Designing a minibinder for translation initiation factor IF-1

The target is IF-1 from a Verrucomicrobiota bacterium: MSREDAIKVEGLIVEVLKANLFRVELANRHRLVAHVAAKARSTQLRFSPGDKVTVEMSPYDLSKGRITAEKSF

The starting design is an 87-residue minibinder: NEEFEENAAADEALVREMPGLGELYRRYSPRDRRRVRRYIRVILRYGSEEEIREAEELIRIFNTPRSAFDVIEDYYDYIAERVAAAQ

Here is the predicted structure of the unmutated complex.
């Protein structure tokens, strides 16, 4: 994904799929699967259902995204 | 170009070290294959064993050319930045 083209949105983690993989629901109720960015994993941040996160997603595949190190709210 | 063709054999060796990428690799354009090779080489040379396993796992899960490329670029950017900072 080109970072210049990424859509940055806020969403809520609604399901843990694996240690580094989560289902995230956006304000418009759209759901996507996001992996935790490599930089964020190196900081040992842990994410759980109910956490608000910033997700970077491609305009070419709205079902997938990348969670950055930032927790919103 | 003969250099590119010789690098194709090296490409197949590098892709074997990332088995989840094998079938996807052939679905990339020639230009994207070169970028993937460059990124994977850095990941394998400078990445920790854990980082390499994480990237491979995510490539298997995000198993389309676009989604896998995004994972590869994510790990490449992080590792390359770390290497540059250590210089």
């Amino acid at each position: 994904m080109s970072r210049e083209d990424a859509i940055k949105v806020e969403g809520l983690i609604v399901e843990v799929l694996k240690a580094n993989l989560f289902r995230v629901e956006l304000a418009n109720r759209h759901r996507l699967v996001a992996h935790v960015a490599a930089k964020a994993r190196s900081t040992q941040l842990r994410f759980s259902p109910g956490d608000k996160v910033t997700v970077e997603m491609s305009p070419y595949d709205l079902s997938k995204g990348r969670i950055t190190a930032e927790k919103s709210f | 170009n003969e250099e590119f063709e010789e690098n194709a054999a090296a490409d197949e060796a590098l892709v074997r070290e990332m088995p989840g990428l094998g079938e996807l690799y052939r679905r990339y354009s020639p230009r994207d294959r070169r970028r993937v090779r460059r990124y994977i080489r850095v990941i394998l040379r400078y990445g920790s064993e854990e980082e390499i396993r994480e990237a491979e796992e995510l490539i298997r899960i995000f198993n389309t050319p676009r989604s896998a490329f995004d994972v590869i670029e994510d790990y490449y950017d992080y590792i390359a930045e770390r290497v540059a900072a250590a210089q």

The site combines target strand residues, including K18, L21, H35, K64 and R66, with a short helical stretch containing A38, K39, R41 and S42, and loop residues such as R3, Y60 and D61. Much of this surface is positively charged. The binder meets it with its fourth and fifth helices. Every structure and outcome here comes from a computational model, and none is a laboratory measurement. Each trial alters the running best, initially the starting design, and is compared with it.

1. With F62Y and D70M together, predicted binding is stronger. The binder's F62, in helix 4, lies against target L21, V33, A34, H35 and K64. Tyrosine keeps the packing on H35 and K64 and adds hydrogen bonds to H35 and to the backbone of H35 and G65. In helix 5, position 70 trades contact with target M1 for packing on K64 and G65, while binder D74 gains a hydrogen bond to H35. Both polar anchoring and new packing could help, and this trial cannot separate them. Both substitutions are carried forward.

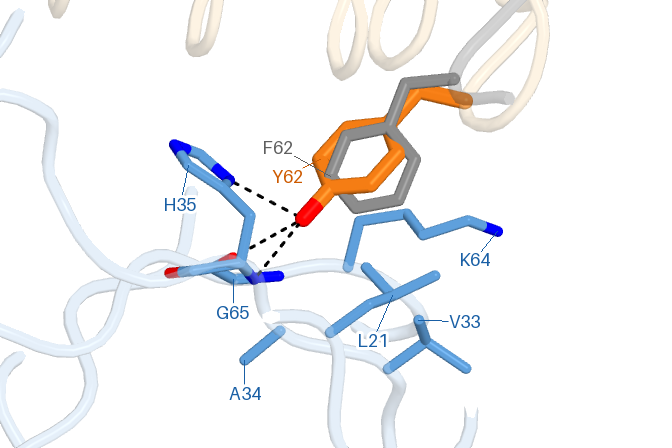
F62Y, with the old side chain in gray, the new one in orange, and target residues L21, V33, A34, H35, K64 and G65 in blue. Here and below, any dashes link polar atoms that lie close in one sampled model; the text follows the consensus of the predictions, so the two can differ.

2. The pair L58M and E73V ranks worse. Methionine at 58, in helix 4, keeps the contact with target H35 and also reaches L21. Valine at 73, in helix 5, still touches target R3 but cannot form glutamate's salt bridge, and binder T64 loses a hydrogen bond to target D61. The lost polar contacts may outweigh the added packing, though neither substitution is tested alone. The running best stays.

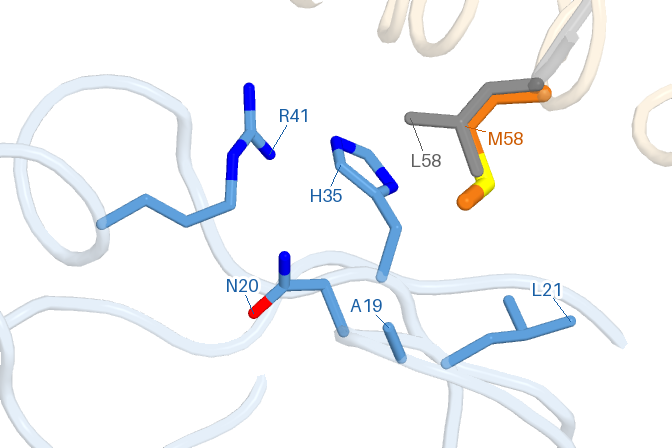
L58M beside target A19, N20, L21, H35 and R41.

3. R66A in the binder's helix 5 is expected to give a stronger binder. Alanine packs on target Y60 as arginine did, and neighboring binder S67 gains a hydrogen bond to target D61. Removing a long, positive side chain may ease the approach to a largely basic surface. A66 joins the running best.

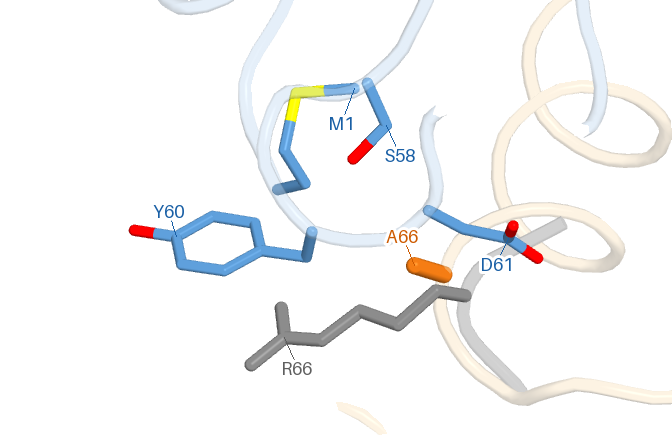
Binder substitution R66A near target M1, S58, Y60 and D61.

4. D77E leaves predicted binding about the same. Either acid at this helix 5 position forms a salt bridge with target R3, whose flexible side chain can presumably accommodate the extra length. D77 stays.

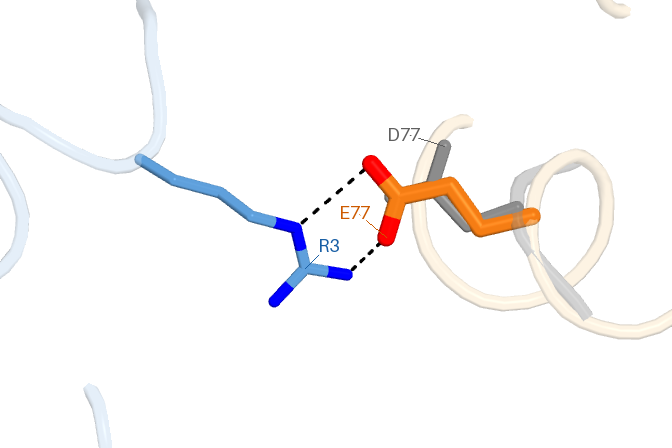
D77E opposite target R3.

5. Y78F ranks about level with the running best. Both rings, further along helix 5, pack on target A38, K39 and S42, which suggests that the hydroxyl contributes little here. The substitution is not kept.

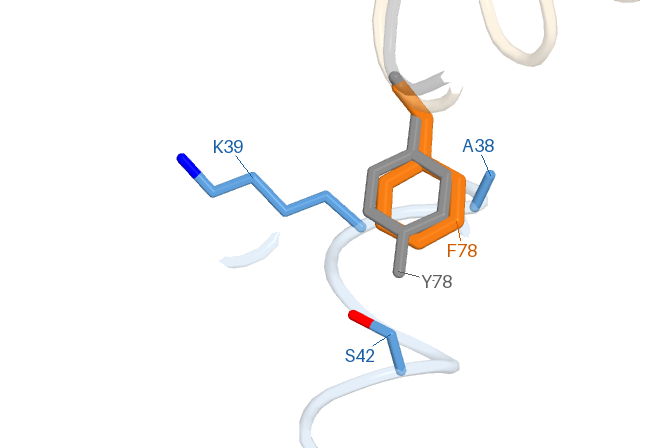
Y78F alongside target A38, K39 and S42.

6. Combining R35F and D74Y gives a design predicted to bind far more weakly. Binder R35, in helix 3, only grazes target M1. D74, in helix 5, is much more involved: it forms a salt bridge with target R66, hydrogen bonds to H35 and the A38 backbone, and packs on A37. The variant has no reliable placement on the target, so its contacts cannot be read. Replacing that small acid with a bulky ring is the likelier cause, although two things change at once. Both are discarded.

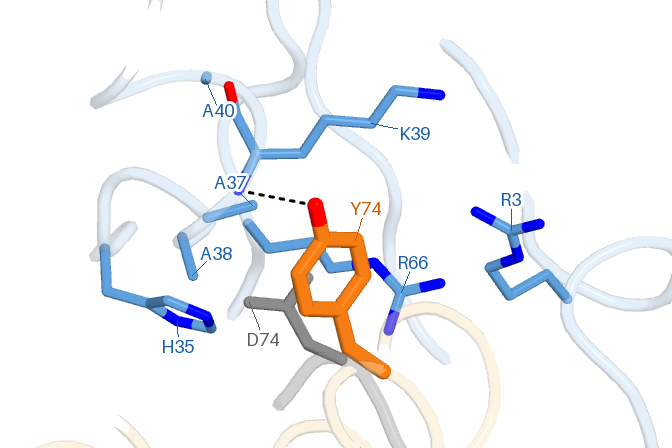
D74Y among target R3, H35, A37, A38, K39, A40 and R66.

7. I61Q with M70Y ranks far worse. Glutamine at 61, in helix 4, still touches target L21 and adds K18. Tyrosine at 70 spreads beyond methionine's contacts with target G65 and R66 to H35, S58, P59 and Y60, and hydrogen bonds to the target's E56 backbone. Meanwhile, the salt bridge from binder E57 to target K18 disappears, as does the hydrogen bond from binder T64 to target D61. The larger ring may disturb the fit, or glutamine may suit a leucine neighbor poorly. A wider footprint is no guarantee of improvement, and neither substitution is kept.

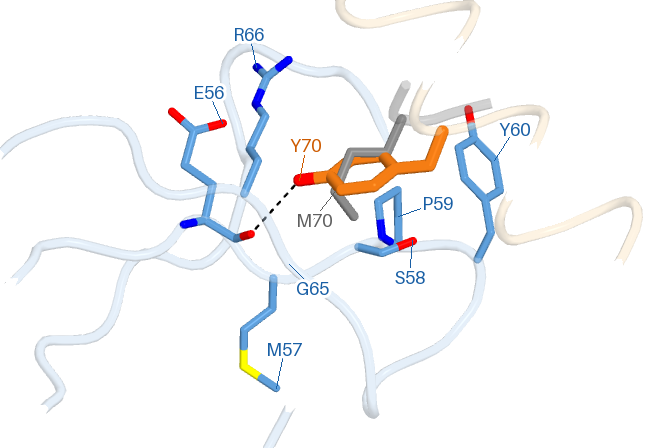
M70Y with target E56, M57, S58, P59, Y60, G65 and R66.

8. D74R alone is expected to make a far weaker binder. The model again cannot settle on a bound arrangement. Arginine puts a long, positive side chain where aspartate paired with target R66 and accepted a hydrogen bond from the A38 backbone, so repulsion and crowding are both plausible. D74 stays.

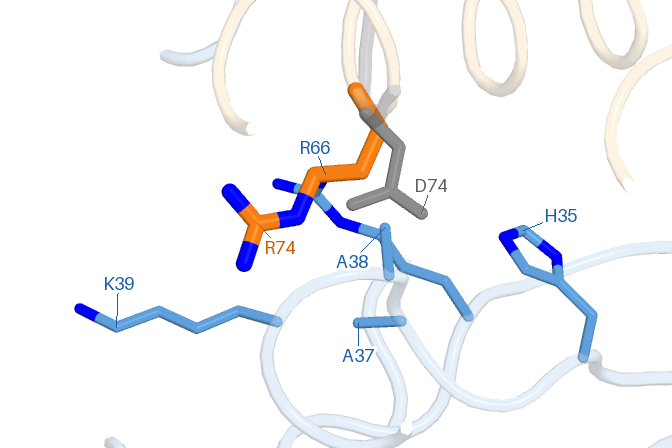
D74R, with the variant laid onto the earlier design's pose, near target H35, A37, A38, K39 and R66.

9. With Y75A, predicted binding is weaker. The helix 5 tyrosine rests on target A38, whereas alanine makes no lasting contact with the target. Binder D74 also loses its hydrogen bond to target H35, so the ring may both cover A38 and help hold its neighbor in position. The running best is unchanged.

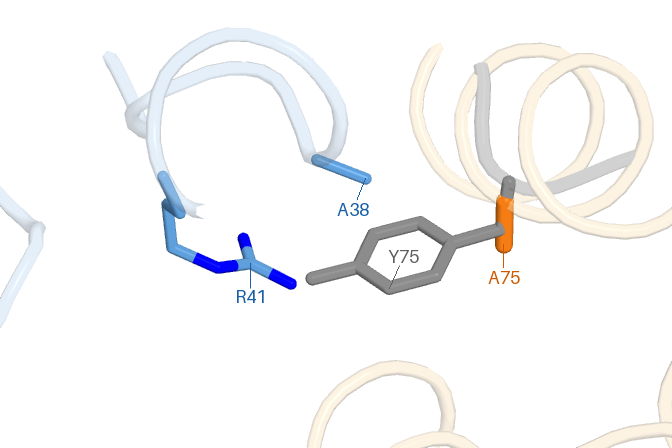
Y75A facing target A38 and R41.

10. I61L and D74N together are predicted to bind far more weakly. Leucine at 61 packs on target L21 just as isoleucine does. Asparagine at 74 keeps the hydrogen bond to the target's A38 backbone but loses the one to H35 and the salt bridge with R66. Binder Y75 and Y78 also lose contact with target A38 and S42, respectively. The contacts point toward the missing charge, without clearing leucine. Neither is carried forward.

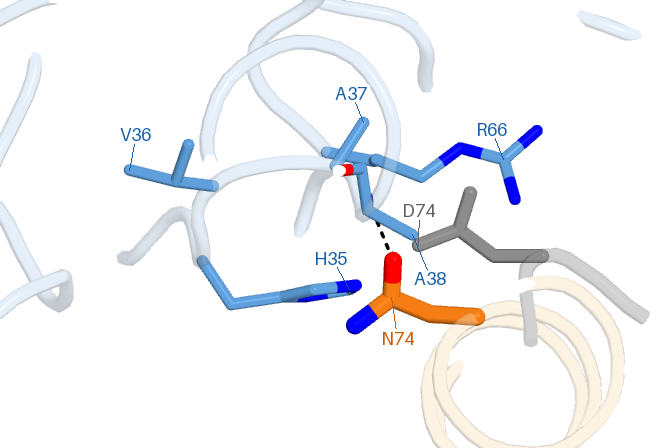
D74N amid target H35, V36, A37, A38 and R66.

11. F69N makes little difference to predicted binding. The phenylalanine in helix 5 touches target M1, and asparagine has no steady partner. Packing on the very end of the target chain, which is often mobile, seems to be worth little. F69 remains.

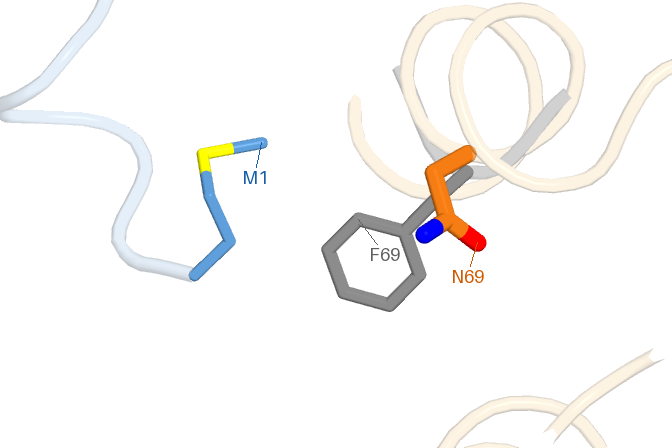
F69N near target M1.

12. Y75Q ranks far worse. Glutamine forms a hydrogen bond to target R41 but gives up the ring's packing on A38, and binder D74 again loses its hydrogen bond to target H35. As with alanine, the result suggests that the ring matters, and a new polar contact does not replace it. The contacts do not explain why the drop is larger than with alanine. Y75 stays.

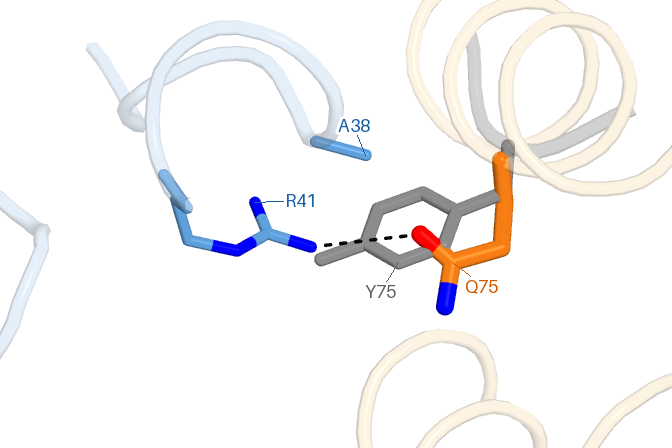
Y75Q next to target A38 and R41.

13. E56Q in the binder's helix 4 is predicted to bind more tightly. Neither glutamate nor glutamine here makes a consistent contact with the target. Elsewhere, binder Y62 gains packing on target L21, while binder S67 loses its hydrogen bond to target D61. Any effect is probably indirect, and these small shifts do not establish a cause. Q56 becomes part of the running best.

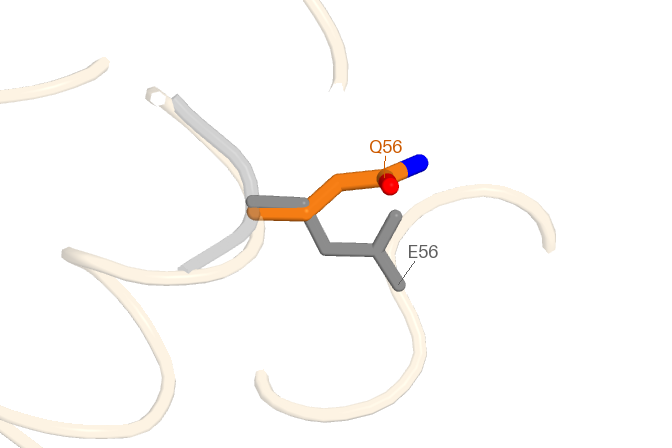
Binder substitution E56Q, with no target residue close enough to be drawn.

14. With Y62W, predicted binding is far weaker. Tryptophan covers target L21, V33, A34, H35 and K64, but makes none of tyrosine's hydrogen bonds to H35 or the backbone of H35 and G65. Other binder residues lose partners too: I61 leaves target L21, A66 leaves Y60, and Y75 drops the hydrogen bond it makes to R41 in the running best. The larger ring probably shifts the binder as well as removing a polar anchor. Y62 is retained.

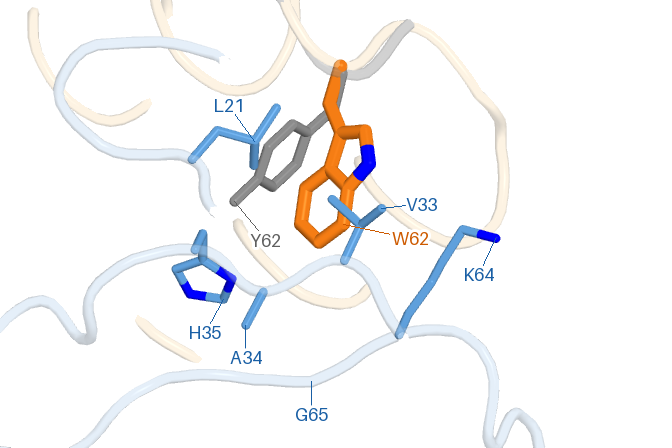
Y62W, with the old binder laid onto the new pose, beside target L21, V33, A34, H35, K64 and G65.

15. Y78F, now made in the design carrying Q56, again ranks about the same. Packing on target A38, K39 and S42 is preserved, supporting the idea that the ring does the work at this position. The running best keeps its tyrosine.

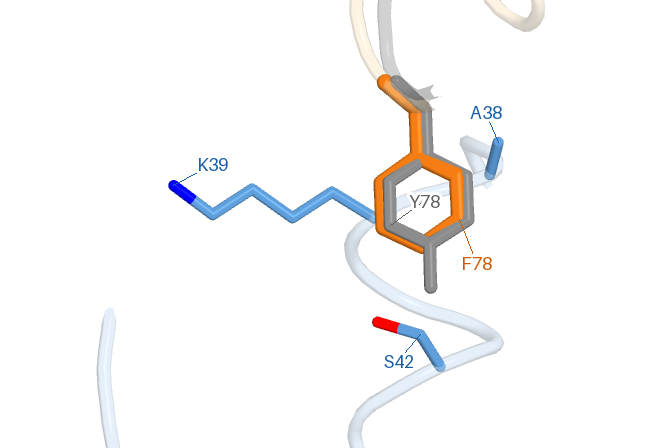
Y78F against target A38, K39 and S42.

16. S48T leaves predicted binding essentially unchanged. This binder loop position has no regular contact with the target as serine or threonine. A salt bridge between binder E81 and target K39 disappears without evident cost, suggesting that it is dispensable. The substitution is not adopted.

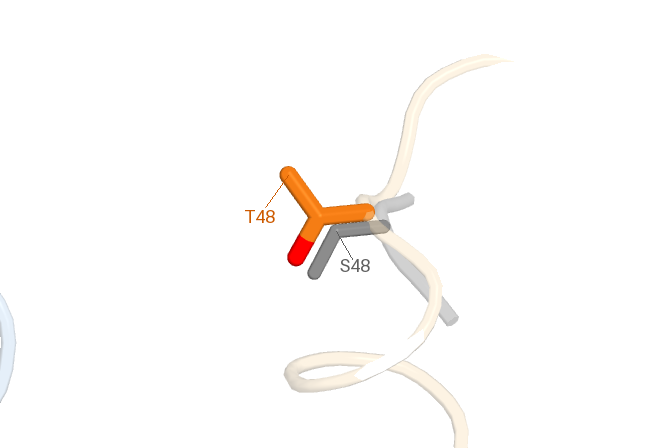
S48T, with no target residue near enough to be shown.

17. R35D with Y75F is expected to be a weaker binder. Binder position 35 makes no sustained target contact with either charge. Phenylalanine at 75 still packs on target A38 but lacks the hydroxyl that hydrogen bonds to R41. Binder D74 loses packing on A38, and binder M70 exchanges target K64 for M57. The missing hydroxyl is a reasonable suspect, but an indirect effect of the charge reversal cannot be excluded. Both are dropped.

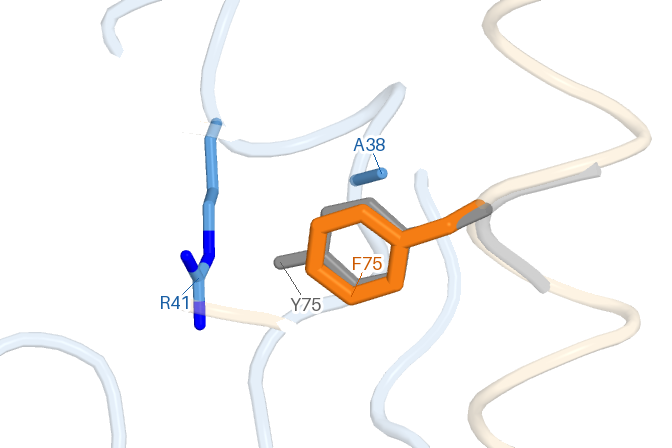
Y75F beside target A38 and R41.

18. D74N on its own is predicted to bind far more weakly. Asparagine still packs on target A37 and R66 and hydrogen bonds to the A38 backbone, but the salt bridge with R66 and the hydrogen bond to H35 are gone. Binder I61 and Y62 also lose contact with target L21. Since asparagine is nearly the same size as aspartate, the carboxylate itself appears to be what counts, consistent with the tyrosine and arginine variants. D74 is kept.

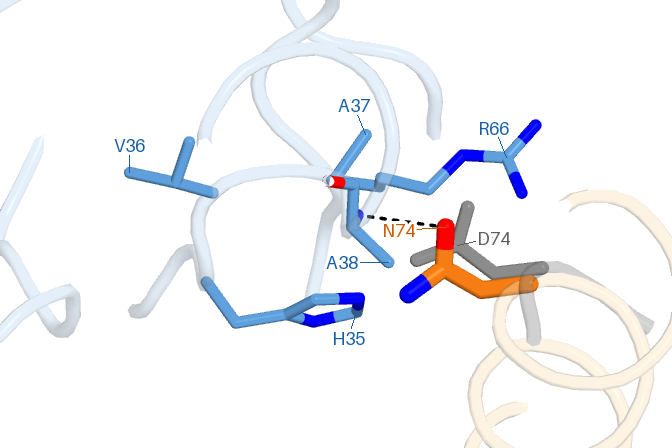
D74N surrounded by target H35, V36, A37, A38 and R66.

19. Y62F, which restores the starting residue, ranks worse. Phenylalanine packs on target L21, V33, A34, H35 and K64 but cannot hydrogen bond to H35 or the backbone of H35 and G65. Binder D74 loses its own hydrogen bond to target H35 as well. This single substitution isolates the tyrosine hydroxyl and suggests that it supports a polar network shared by the two helices. The running best stands.

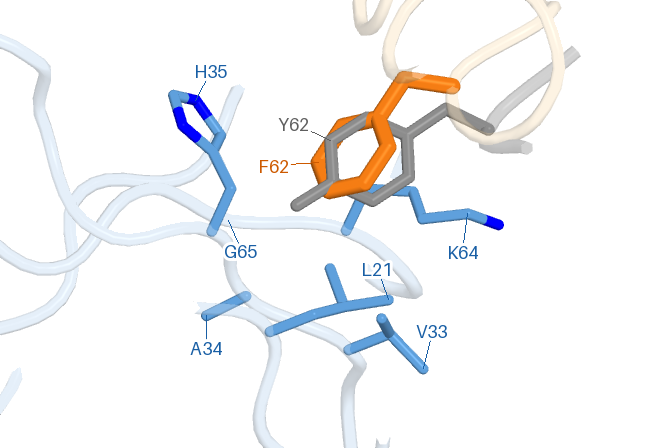
Y62F among target L21, V33, A34, H35, K64 and G65.

The best design overall comes from trial 13. It carries E56Q, F62Y, R66A and D70M, has a confidently modelled interface, and is expected to be a far stronger binder than the starting design.

Its sequence is: NEEFEENAAADEALVREMPGLGELYRRYSPRDRRRVRRYIRVILRYGSEEEIREAQELIRIYNTPASAFMVIEDYYDYIAERVAAAQ

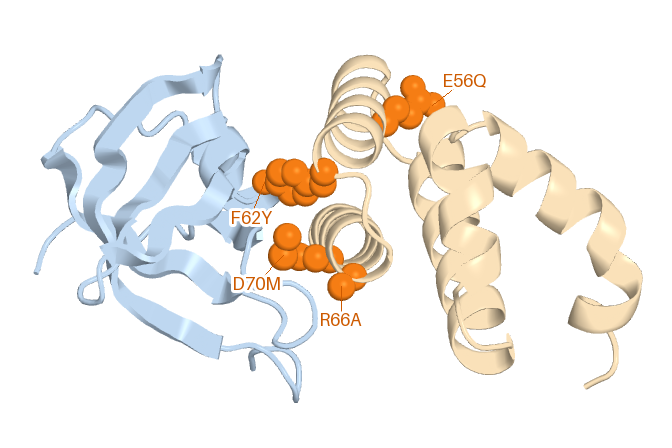
The whole final complex, with the target in pale blue, the binder in pale orange, and side chains that differ from the start as orange spheres.

The predictions favor a binder built around positions 62, 74 and 75. At 62 they favor tyrosine, whose ring packs on target L21, H35 and K64 while its hydroxyl reaches H35 and the nearby backbone. At 74 they favor aspartate, placed between target H35, R66 and the A38 backbone. At 75 they favor an aromatic ring over target A38, probably tyrosine for its hydrogen bond to R41.

Around this core, alanine is preferred to arginine at binder position 66, and glutamine to glutamate at 56, the latter for unclear reasons. Binder L58, I61 and M70 supply hydrophobic packing, and E54, E57 and E73 pair with target R41, K18 and R3, though none of these is tested alone. There is more freedom at 77, where either acid serves, at 78, where tyrosine or phenylalanine fits, and at 48 and 69. The models argue against neutralizing or reversing the charge at 74, removing the ring at 75, and either enlarging the ring or dropping its hydroxyl at 62.